# Nanobody mutations against a Chlamydiota HicB-like antitoxin domain

The nanobody covered a surface where the target's β-strands lay beside a helix. The strands mixed acidic side chains with aromatic and aliphatic ones, while the helix ran from acidic residues into a patch of alanine and leucine. The target was a Chlamydiota protein containing a HicB-like antitoxin domain, and the binder was a 116-residue VHH. All structures and effects on binding described here came from computational prediction, not from laboratory measurement.

Target sequence: MVTKKEIQKYVDMPWSYTVEQEDGYFIVYVNELPGICTDAKTINGAMKDIKEAITAAIELYLDQGKEIPIPINKAKFRGKIAYRTSAKRHYMIAKIAHQKHKSLSKTLDALVDAGMDHTHLSAG

Starting nanobody: QLQLVESGGGLVQAGGSLRLSCTASGSVRNMGWFRQGPGKEREFVAYILGYSGRTYYADSVKGRFTISRDNAKNTLYLQMNSLKSEDTAVYYCAAATGATPFPDVWGKGTRVTVSS

Here is the predicted structure of the unmutated complex.
Amino acid sequence: MVTKKEIQKYVDMPWSYTVEQEDGYFIVYVNELPGICTDAKTINGAMKDIKEAITAAIELYLDQGKEIPIPINKAKFRGKIAYRTSAKRHYMIAKIAHQKHKSLSKTLDALVDAGMDHTHLSAG
Amino acid sequence: QLQLVESGGGLVQAGGSLRLSCTASGSVRNMGWFRQGPGKEREFVAYILGYSGRTYYADSVKGRFTISRDNAKNTLYLQMNSLKSEDTAVYYCAAATGATPFPDVWGKGTRVTVSS
């Protein structure tokens, strides 16, 4: 049996939103929940209405036993990464940093950005 | 109570066109079209938001079907072009009375048959 507390747990998750403004109207999408969107005349109305839409979606998905995507909370990512690698790779990165007169962190940024461009991913 | 009445279904040859209509008896917010083919589950076709008029389409109909709405007549339309045998289905008008994307009012459906 699905409880209001269980539904609210999912509703309170850190969903991400895309907001579009068009001809005096606002359209809000829940990025992690395909097809879940609403429109309104004001941004406050749209954000209120989108919470109603999420609640209805979660209730339906739980009743159907459908898998619910878990959102990634961007606010939790502050740029600190614990990274363990081989001694050989660590040395190679340090050599590049020394050669380019850059910190280890800036060298990693450059390598990661180049890698993201190669895979057609953007770091936003 | 709130009713949705579809019309415009029928028999049409592949490659042909057909226009469906749906009149709502009262105020609705979002409206859309769904369909159910023989032996298949009901599937999404197209949707239009009540305030903005933003439209959405299933991949299988994108570029061939156009949803539109005449608010003065409280009528929803589905223009279906380049029809295929796979489009054979009962087409249902659906509407949401609140903010949710899920329809809570359904029409009885109109049958579309596409012959090859």
């Amino acid at each position: 049996m699905v409880t209001k507390k269980e539904i609210q747990k999912y509703v309170d998750m850190p969903w991400s939103y895309t907001v579009e403004q068009e001809d005096g109207y606002f359209i809000v999408y829940v990025n992690e929940l395909p097809g879940i969107c609403t429109d309104a005349k004001t941004i406050n109305g749209a954000m209120k209405d989108i919470k109603e839409a999420i609640t209805a979606a979660i209730e339906l998905y739980l009743d159907q036993g459908k898998e619910i995507p878990i959102p990634i909370n961007k606010a939790k990512f502050r740029g600190k990464i614990a990274y363990r690698t081989s001694a050989k790779r660590h040395y190679m990165i340090a050599k590049i940093a020394h050669q380019k007169h850059k910190s280890l962190s800036k060298t990693l940024d450059a390598l990661v950005d180049a890698g993201m461009d190669h895979t057609h991913l953007s770091a936003g | 109570q709130l009713q949705l009445v579809e019309s415009g279904g029928g028999l049409v040859q592949a490659g042909g066109s057909l226009r469906l209509s749906c009149t709502a008896s009262g105020s609705v917010r979002n409206m859309g079209w769904f369909r159910q083919g023989p032996g298949k589950e009901r599937e999404f076709v197209a949707y239009i938001l009540g305030y903005s008029g933003r439209t959405y389409y299933a991949d299988s109909v994108k570029g061939r079907f156009t949803i539109s709405r005449d608010n003065a007549k409280n009528t929803l339309y589905l223009q279906m072009n380049s029809l295929k045998s796979e489009d054979t289905a009962v087409y249902y008008c659906a509407a949401a009375t609140g903010a949710t994307p899920f329809p809570d009012v359904w029409g009885k459906g109109t049958r579309v048959t596409v012959s090859s």

Residues were numbered sequentially along each chain, not by an antibody scheme. Every mutation was made in the nanobody, on the best design so far, called the current lead.

## Ala99 to Tyr

Ala99, in CDR3, rested against target Asp49 and hydrogen-bonded through its backbone to target Thr38. In the prediction, changing it to Tyr appeared to impair binding severely. The variant could not be placed reliably on the target, possibly because a phenol ring did not fit where a methyl group had sat.

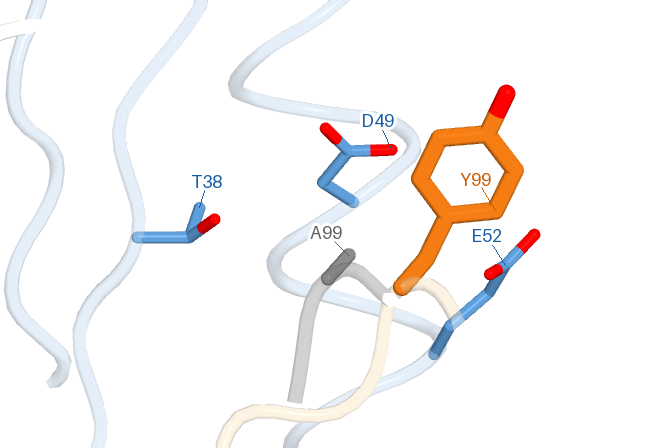
Ala99 to Tyr near target Thr38, Asp49 and Glu52, with the old side chain gray, the new one orange and target residues blue. These views use one predicted model apiece and draw its polar contacts as dashes; only those that persist from model to model count as bonds in the text.

## Pro101 to Phe

Pro101, further along CDR3, touched target Ile36 and Ala53. Applied to the current lead, the mutation to Phe was predicted to disfavor binding. No dependable model of the complex emerged. In this background, the loop may have needed proline's rigidity or compactness.

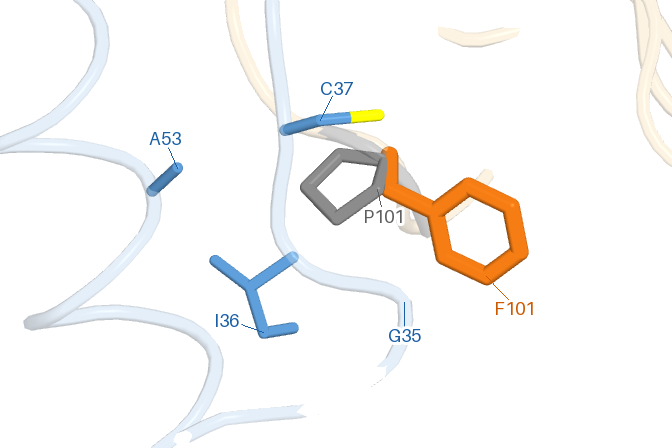
Pro101 to Phe beside target Gly35, Ile36, Cys37 and Ala53.

## Gly50 to Lys and Ala99 to His

This variant put Lys at Gly50, a CDR2 residue that grazed target Asp39, and His at Ala99, which contacted target Thr38 and Asp49. It was predicted to bind less strongly than the current lead. Its position on the target was uncertain. A ring at position 99 may again have caused crowding, but the two mutations were not tested separately.

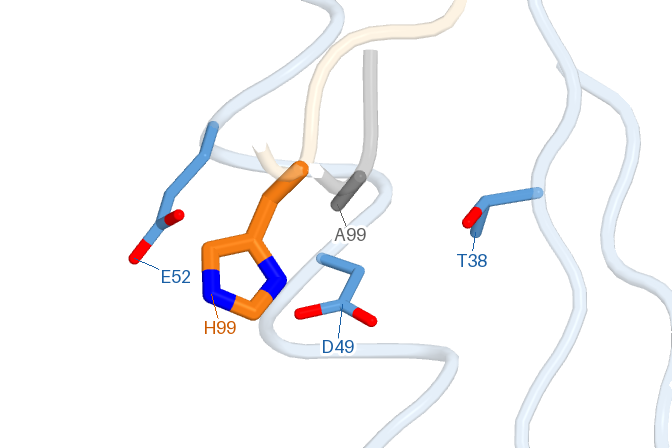
Ala99 to His with target Thr38, Asp49 and Glu52.

## Leu49 to Arg

Leu49, in CDR2, lay against target Cys37 and Asp39. Versus the current lead, the Arg variant was modelled as binding far worse. It had no well-defined binding mode, despite the acid nearby. A long, charged side chain was probably hard to accommodate where leucine had packed against the strand.

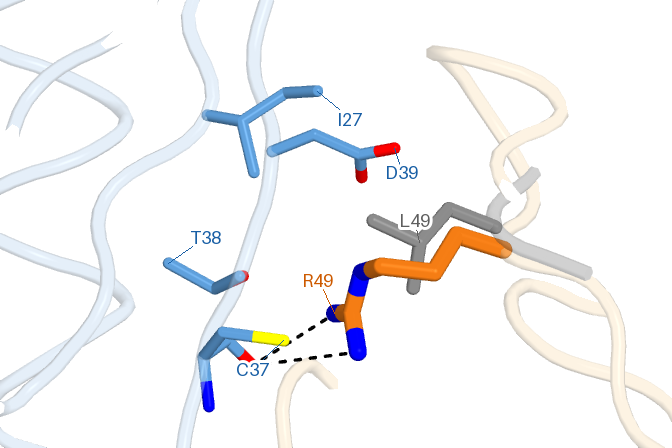
Leu49 to Arg facing target Ile27, Cys37, Thr38 and Asp39.

## Tyr51 to Arg

Tyr51, also in CDR2, contacted target Tyr25, Asp39, Ala40 and Lys41, with a backbone hydrogen bond to that aspartate. Replacing it with Arg appeared to improve predicted binding, and the mutation was carried forward.

Arg51 kept that bond and the packing against target Tyr25 and Asp39. It added a backbone hydrogen bond to target Tyr25 and a salt bridge to target Asp49. Arginine probably suited this spot because its aliphatic stem could pack while its charged tip reached an acid.

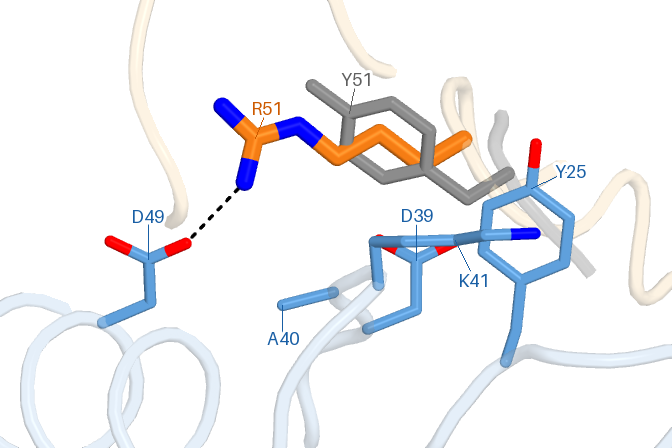
Tyr51 to Arg among target Tyr25, Asp39, Ala40, Lys41 and Asp49.

## Leu49 to Met

Leu49, still against target Cys37 and Asp39, was changed to Met. In the current lead, this disfavored computed binding. Met49 kept both contacts and added target Thr38, but binder Tyr56 lost target Cys37 and binder Pro101 lost target Ala53. The longer, more flexible side chain may have disturbed the packing around it.

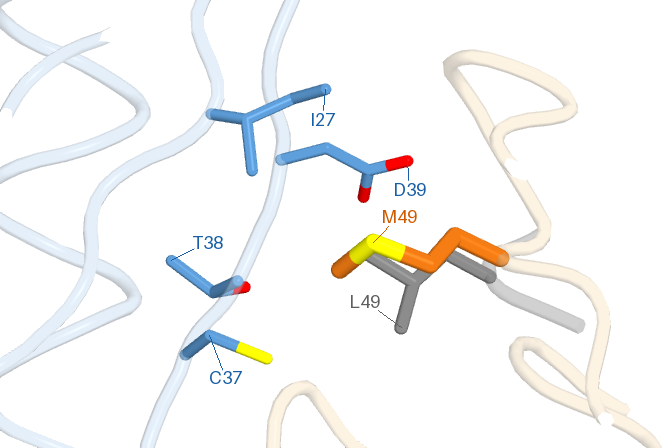
Leu49 to Met beside target Ile27, Cys37, Thr38 and Asp39.

## Leu49 to His and Arg51 to Thr

His replaced Leu49 over target Cys37 and Asp39, and Thr replaced Arg51, which engaged target Tyr25, Asp39 and Asp49. The variant was expected to bind much less strongly than the current lead. No convincing bound arrangement was found. Threonine could not form a salt bridge, and histidine put a polar ring at a packing site, so either or both could have been responsible.

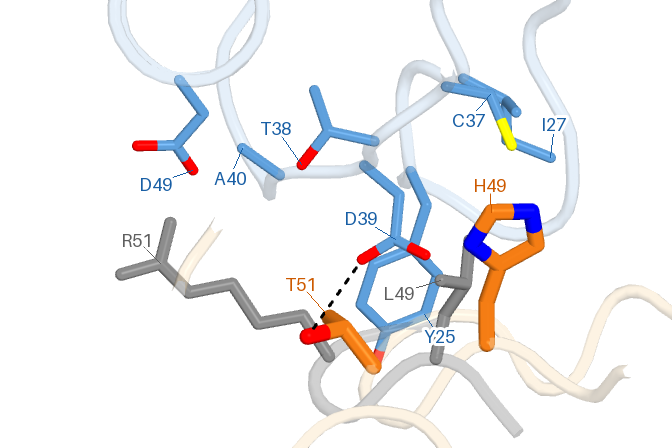
Leu49 to His and Arg51 to Thr near target Tyr25, Cys37, Asp39 and Asp49.

## Arg29 to Ser and Leu49 to Ile

Arg29, in CDR1, formed salt bridges with target Asp39 and Asp49 and hydrogen bonds to target Thr38 and the Asp39 backbone. It became Ser, while Leu49, on target Cys37 and Asp39, became Ile. Compared with the current lead, the pair was predicted to bind worse.

Ser29 made no lasting contact. Ile49 touched target Cys37, Thr38 and Asp39, and binder Arg51 lost its backbone bond to target Asp39. Removal of the Arg29 network was a plausible cause, although isoleucine may have contributed.

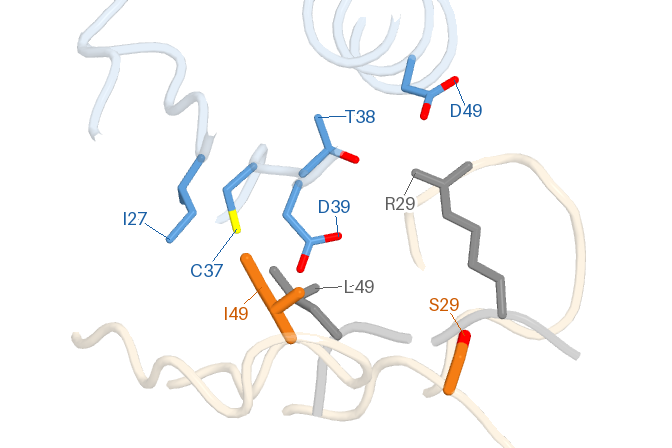
Arg29 to Ser and Leu49 to Ile with target Ile27, Cys37, Thr38, Asp39 and Asp49.

## Leu49 to His

Here His alone replaced Leu49 at its contact with target Cys37 and Asp39. The mutation appeared to impair modelled binding greatly. The complex could not be predicted with confidence, so His49 was damaging even with Arg51 intact. A flat, polar ring was probably a poor match for the space that leucine filled.

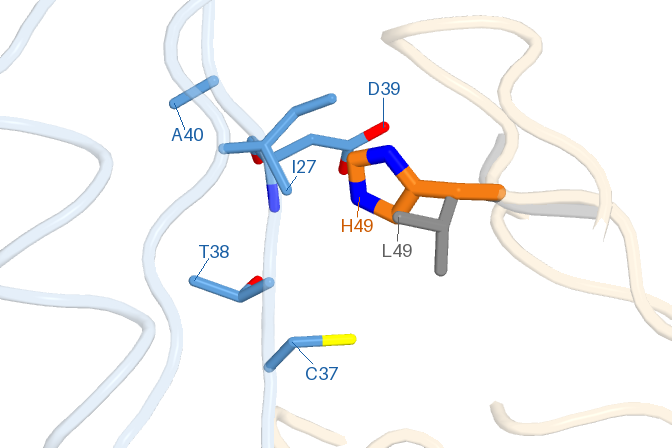
Leu49 to His, laid onto the earlier design's pose, near target Ile27, Cys37, Thr38, Asp39 and Ala40.

## Phe102 to Ile

Phe102, in CDR3, covered target Ile36 and the target's helical residues Ala56, Ala57 and Leu60. Applied to the current lead, the change to Ile favored predicted binding, and it was kept alongside Arg51.

Ile102 touched the same residues, while binder Pro101 lost target Ala53. The contacts alone did not explain the gain, though a smaller aliphatic group may have fitted the alanine-rich patch more comfortably.

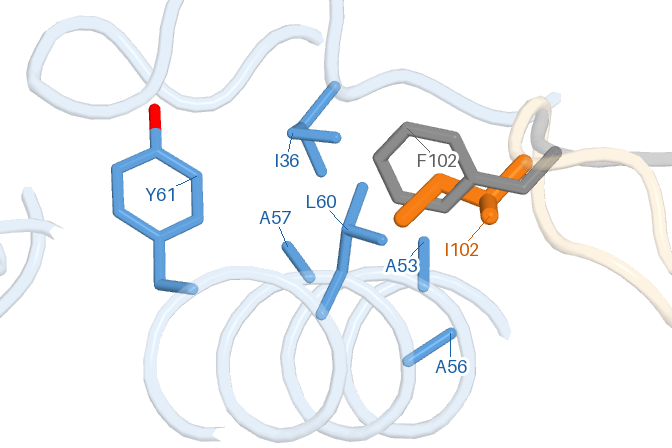
Phe102 to Ile against target Ile36, Ala53, Ala56, Ala57, Leu60 and Tyr61.

## Tyr56 to Ile

Binder Tyr56, at the far end of CDR2, leaned on target Tyr29 and hydrogen-bonded to it. With Ile there, the variant was computed to bind far less strongly than the current lead. Ile56 only brushed target Tyr29 and Cys37, and binder Ala99 lost a backbone hydrogen bond to target Glu52. The likely cause was that isoleucine had neither tyrosine's reach nor its hydroxyl.

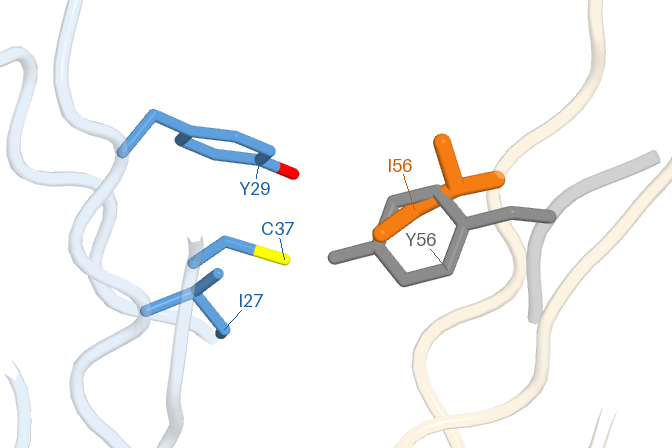
Tyr56 to Ile near target Ile27, Tyr29 and Cys37.

## Tyr56 to Asp

The same Tyr56, partner of target Tyr29, was mutated to Asp. Against the current lead, this variant bound worse in the prediction. Asp56 had no persistent contact, and binder Pro101 shifted from target Ile36 to Cys37. Aspartate could accept hydrogen bonds but was presumably too short to stand in for tyrosine.

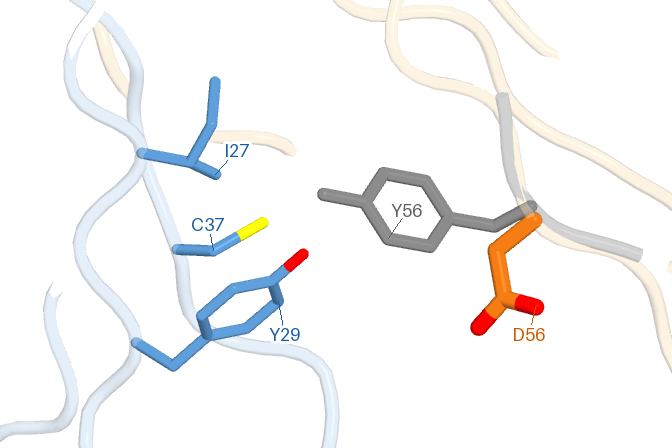
Tyr56 to Asp with target Ile27, Tyr29 and Cys37.

## Arg51 to Tyr and Tyr56 to Trp

Arg51, which in this lead packed against and backbone-bonded to target Tyr25 and Asp39, reverted to Tyr. Tyr56, bonded to target Tyr29, became Trp. Together, the mutations appeared to impair predicted binding.

Tyr51 gained contact with target Ala40 but lacked the backbone bond to target Tyr25. Trp56 lay against target Tyr29 and Cys37 without a hydrogen bond, and binder Leu49 lost target Cys37. The result fitted the earlier preference for Arg51, leaving tryptophan's own effect unresolved.

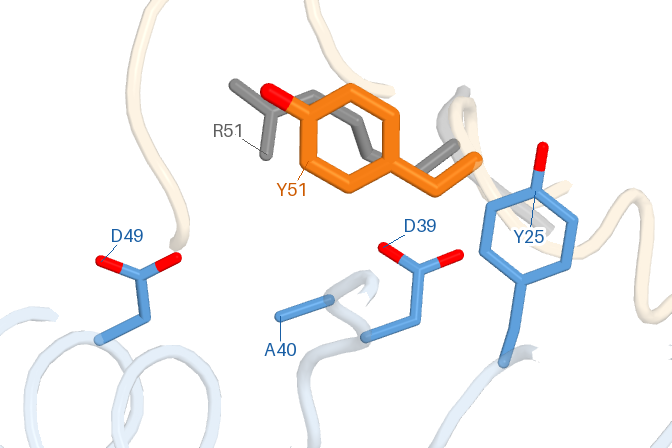
Arg51 to Tyr beside target Tyr25, Asp39, Ala40 and Asp49.

## Ala96 to Ser and Pro101 to Phe

In CDR3, Ser replaced Ala96, which had no stable contact with the target, and Phe replaced Pro101, which touched target Ile36. Introduced into the current lead, the pair was predicted to favor binding, and both mutations were retained.

Neither new residue contacted the target consistently. Binder Arg29 gained a hydrogen bond to target Thr38, and binder Thr100 gained one to the backbone of target Cys37. Binder Leu49, Thr100 and Ile102 lost packing against target Cys37, Ala56 and Ile36, respectively. The benefit was probably indirect, through a resettled loop. Phe101 alone had fared worse in the starting design, but Ser96 could not be given the credit, because positions 51 and 102 had also changed since then.

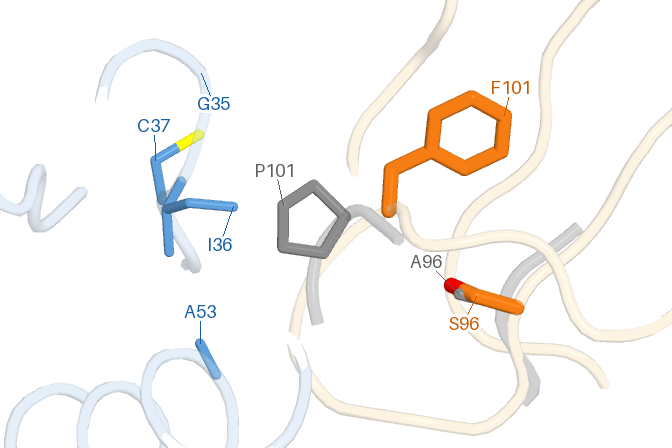
Ala96 to Ser and Pro101 to Phe, shown with target Gly35, Ile36, Cys37 and Ala53.

## Arg54 to Ser

Arg54, in CDR2, formed salt bridges with target Glu20 and Glu22, lay across target Ile27 and hydrogen-bonded to target Tyr29. The Ser variant was expected to bind far less strongly than the current lead.

Ser54 scarcely reached target Glu22 and Ile27. Binder Tyr47 gained a hydrogen bond to the backbone of target Gly35, and both it and binder Leu49 picked up target Cys37. These additions apparently could not replace arginine's charge pairing and reach.

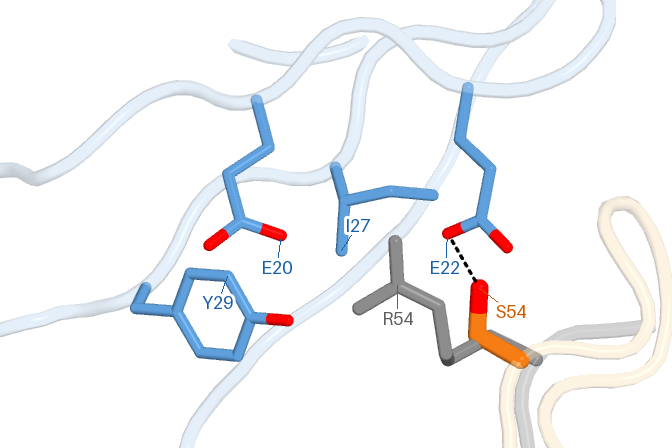
Arg54 to Ser facing target Glu20, Glu22, Ile27 and Tyr29.

## Ser52 to Asp

Ser52, in CDR2, sat among target Tyr25, Ile27 and Asp39, bonding to the aspartate through both backbone and side chain. Versus the current lead, the Asp variant was modelled as binding far worse. It had no reliable placement, plausibly because a larger, negatively charged group now faced the target's carboxylate.

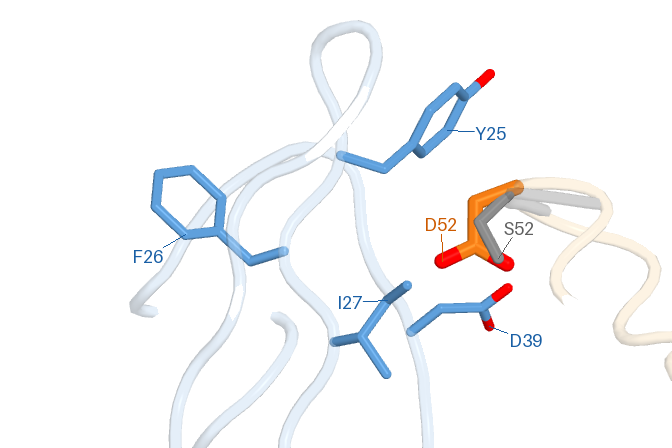
Ser52 to Asp, laid onto the earlier design's pose, with target Tyr25, Phe26, Ile27 and Asp39.

## Ser52 to Asn

Ser52, in the same niche by target Tyr25, Ile27 and Asp39, was changed to Asn. This appeared to impair computed binding severely, and the bound geometry was again uncertain. Since asparagine was neutral and could donate hydrogen bonds, charge alone could not explain both results. Limited room was the likelier shared cause.

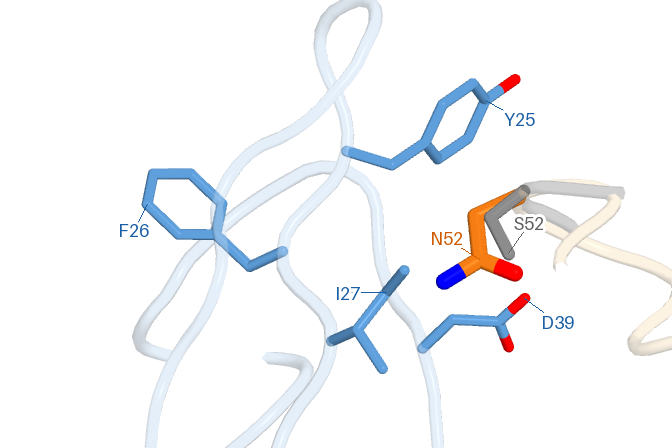
Ser52 to Asn, laid onto the earlier design's pose, near target Tyr25, Phe26, Ile27 and Asp39.

## The final design and the target's preferences

The best design carried Tyr51 to Arg, Ala96 to Ser, Pro101 to Phe and Phe102 to Ile. It was predicted to bind far better than the starting nanobody, with a confidently modelled interface.

Final nanobody: QLQLVESGGGLVQAGGSLRLSCTASGSVRNMGWFRQGPGKEREFVAYILGRSGRTYYADSVKGRFTISRDNAKNTLYLQMNSLKSEDTAVYYCAASTGATFIPDVWGKGTRVTVSS

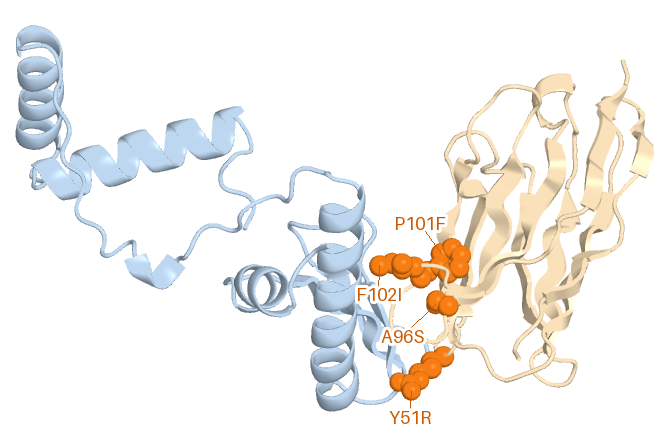
The whole final complex, with the target pale blue, the binder pale orange and side chains that differ from the start as orange spheres.

The predictions favored arginines facing the target's acids: binder Arg29 and Arg51 around target Asp39 and Asp49, and binder Arg54 at target Glu20 and Glu22. Single mutations supported this at positions 51 and 54, whereas Arg29 was changed only in a pair. Along the strands, the preferred binder residues were a small hydrogen-bonding Ser at 52, a hydrophobic Leu at 49, and Tyr at 56, whose ring and hydroxyl met target Tyr29.

In CDR3, the predictions favored a small Ala99, which with Thr100 hydrogen-bonded to the target's strand, and Ile over Phe at 102 against the nonpolar part of the helix. Ser96 and Phe101 were supported only as a pair in the later background. The changes to avoid, by these predictions, were rings at 99, Asp or Asn at 52, shorter side chains at 54 and 56, and replacement of Leu49, especially by Arg or His.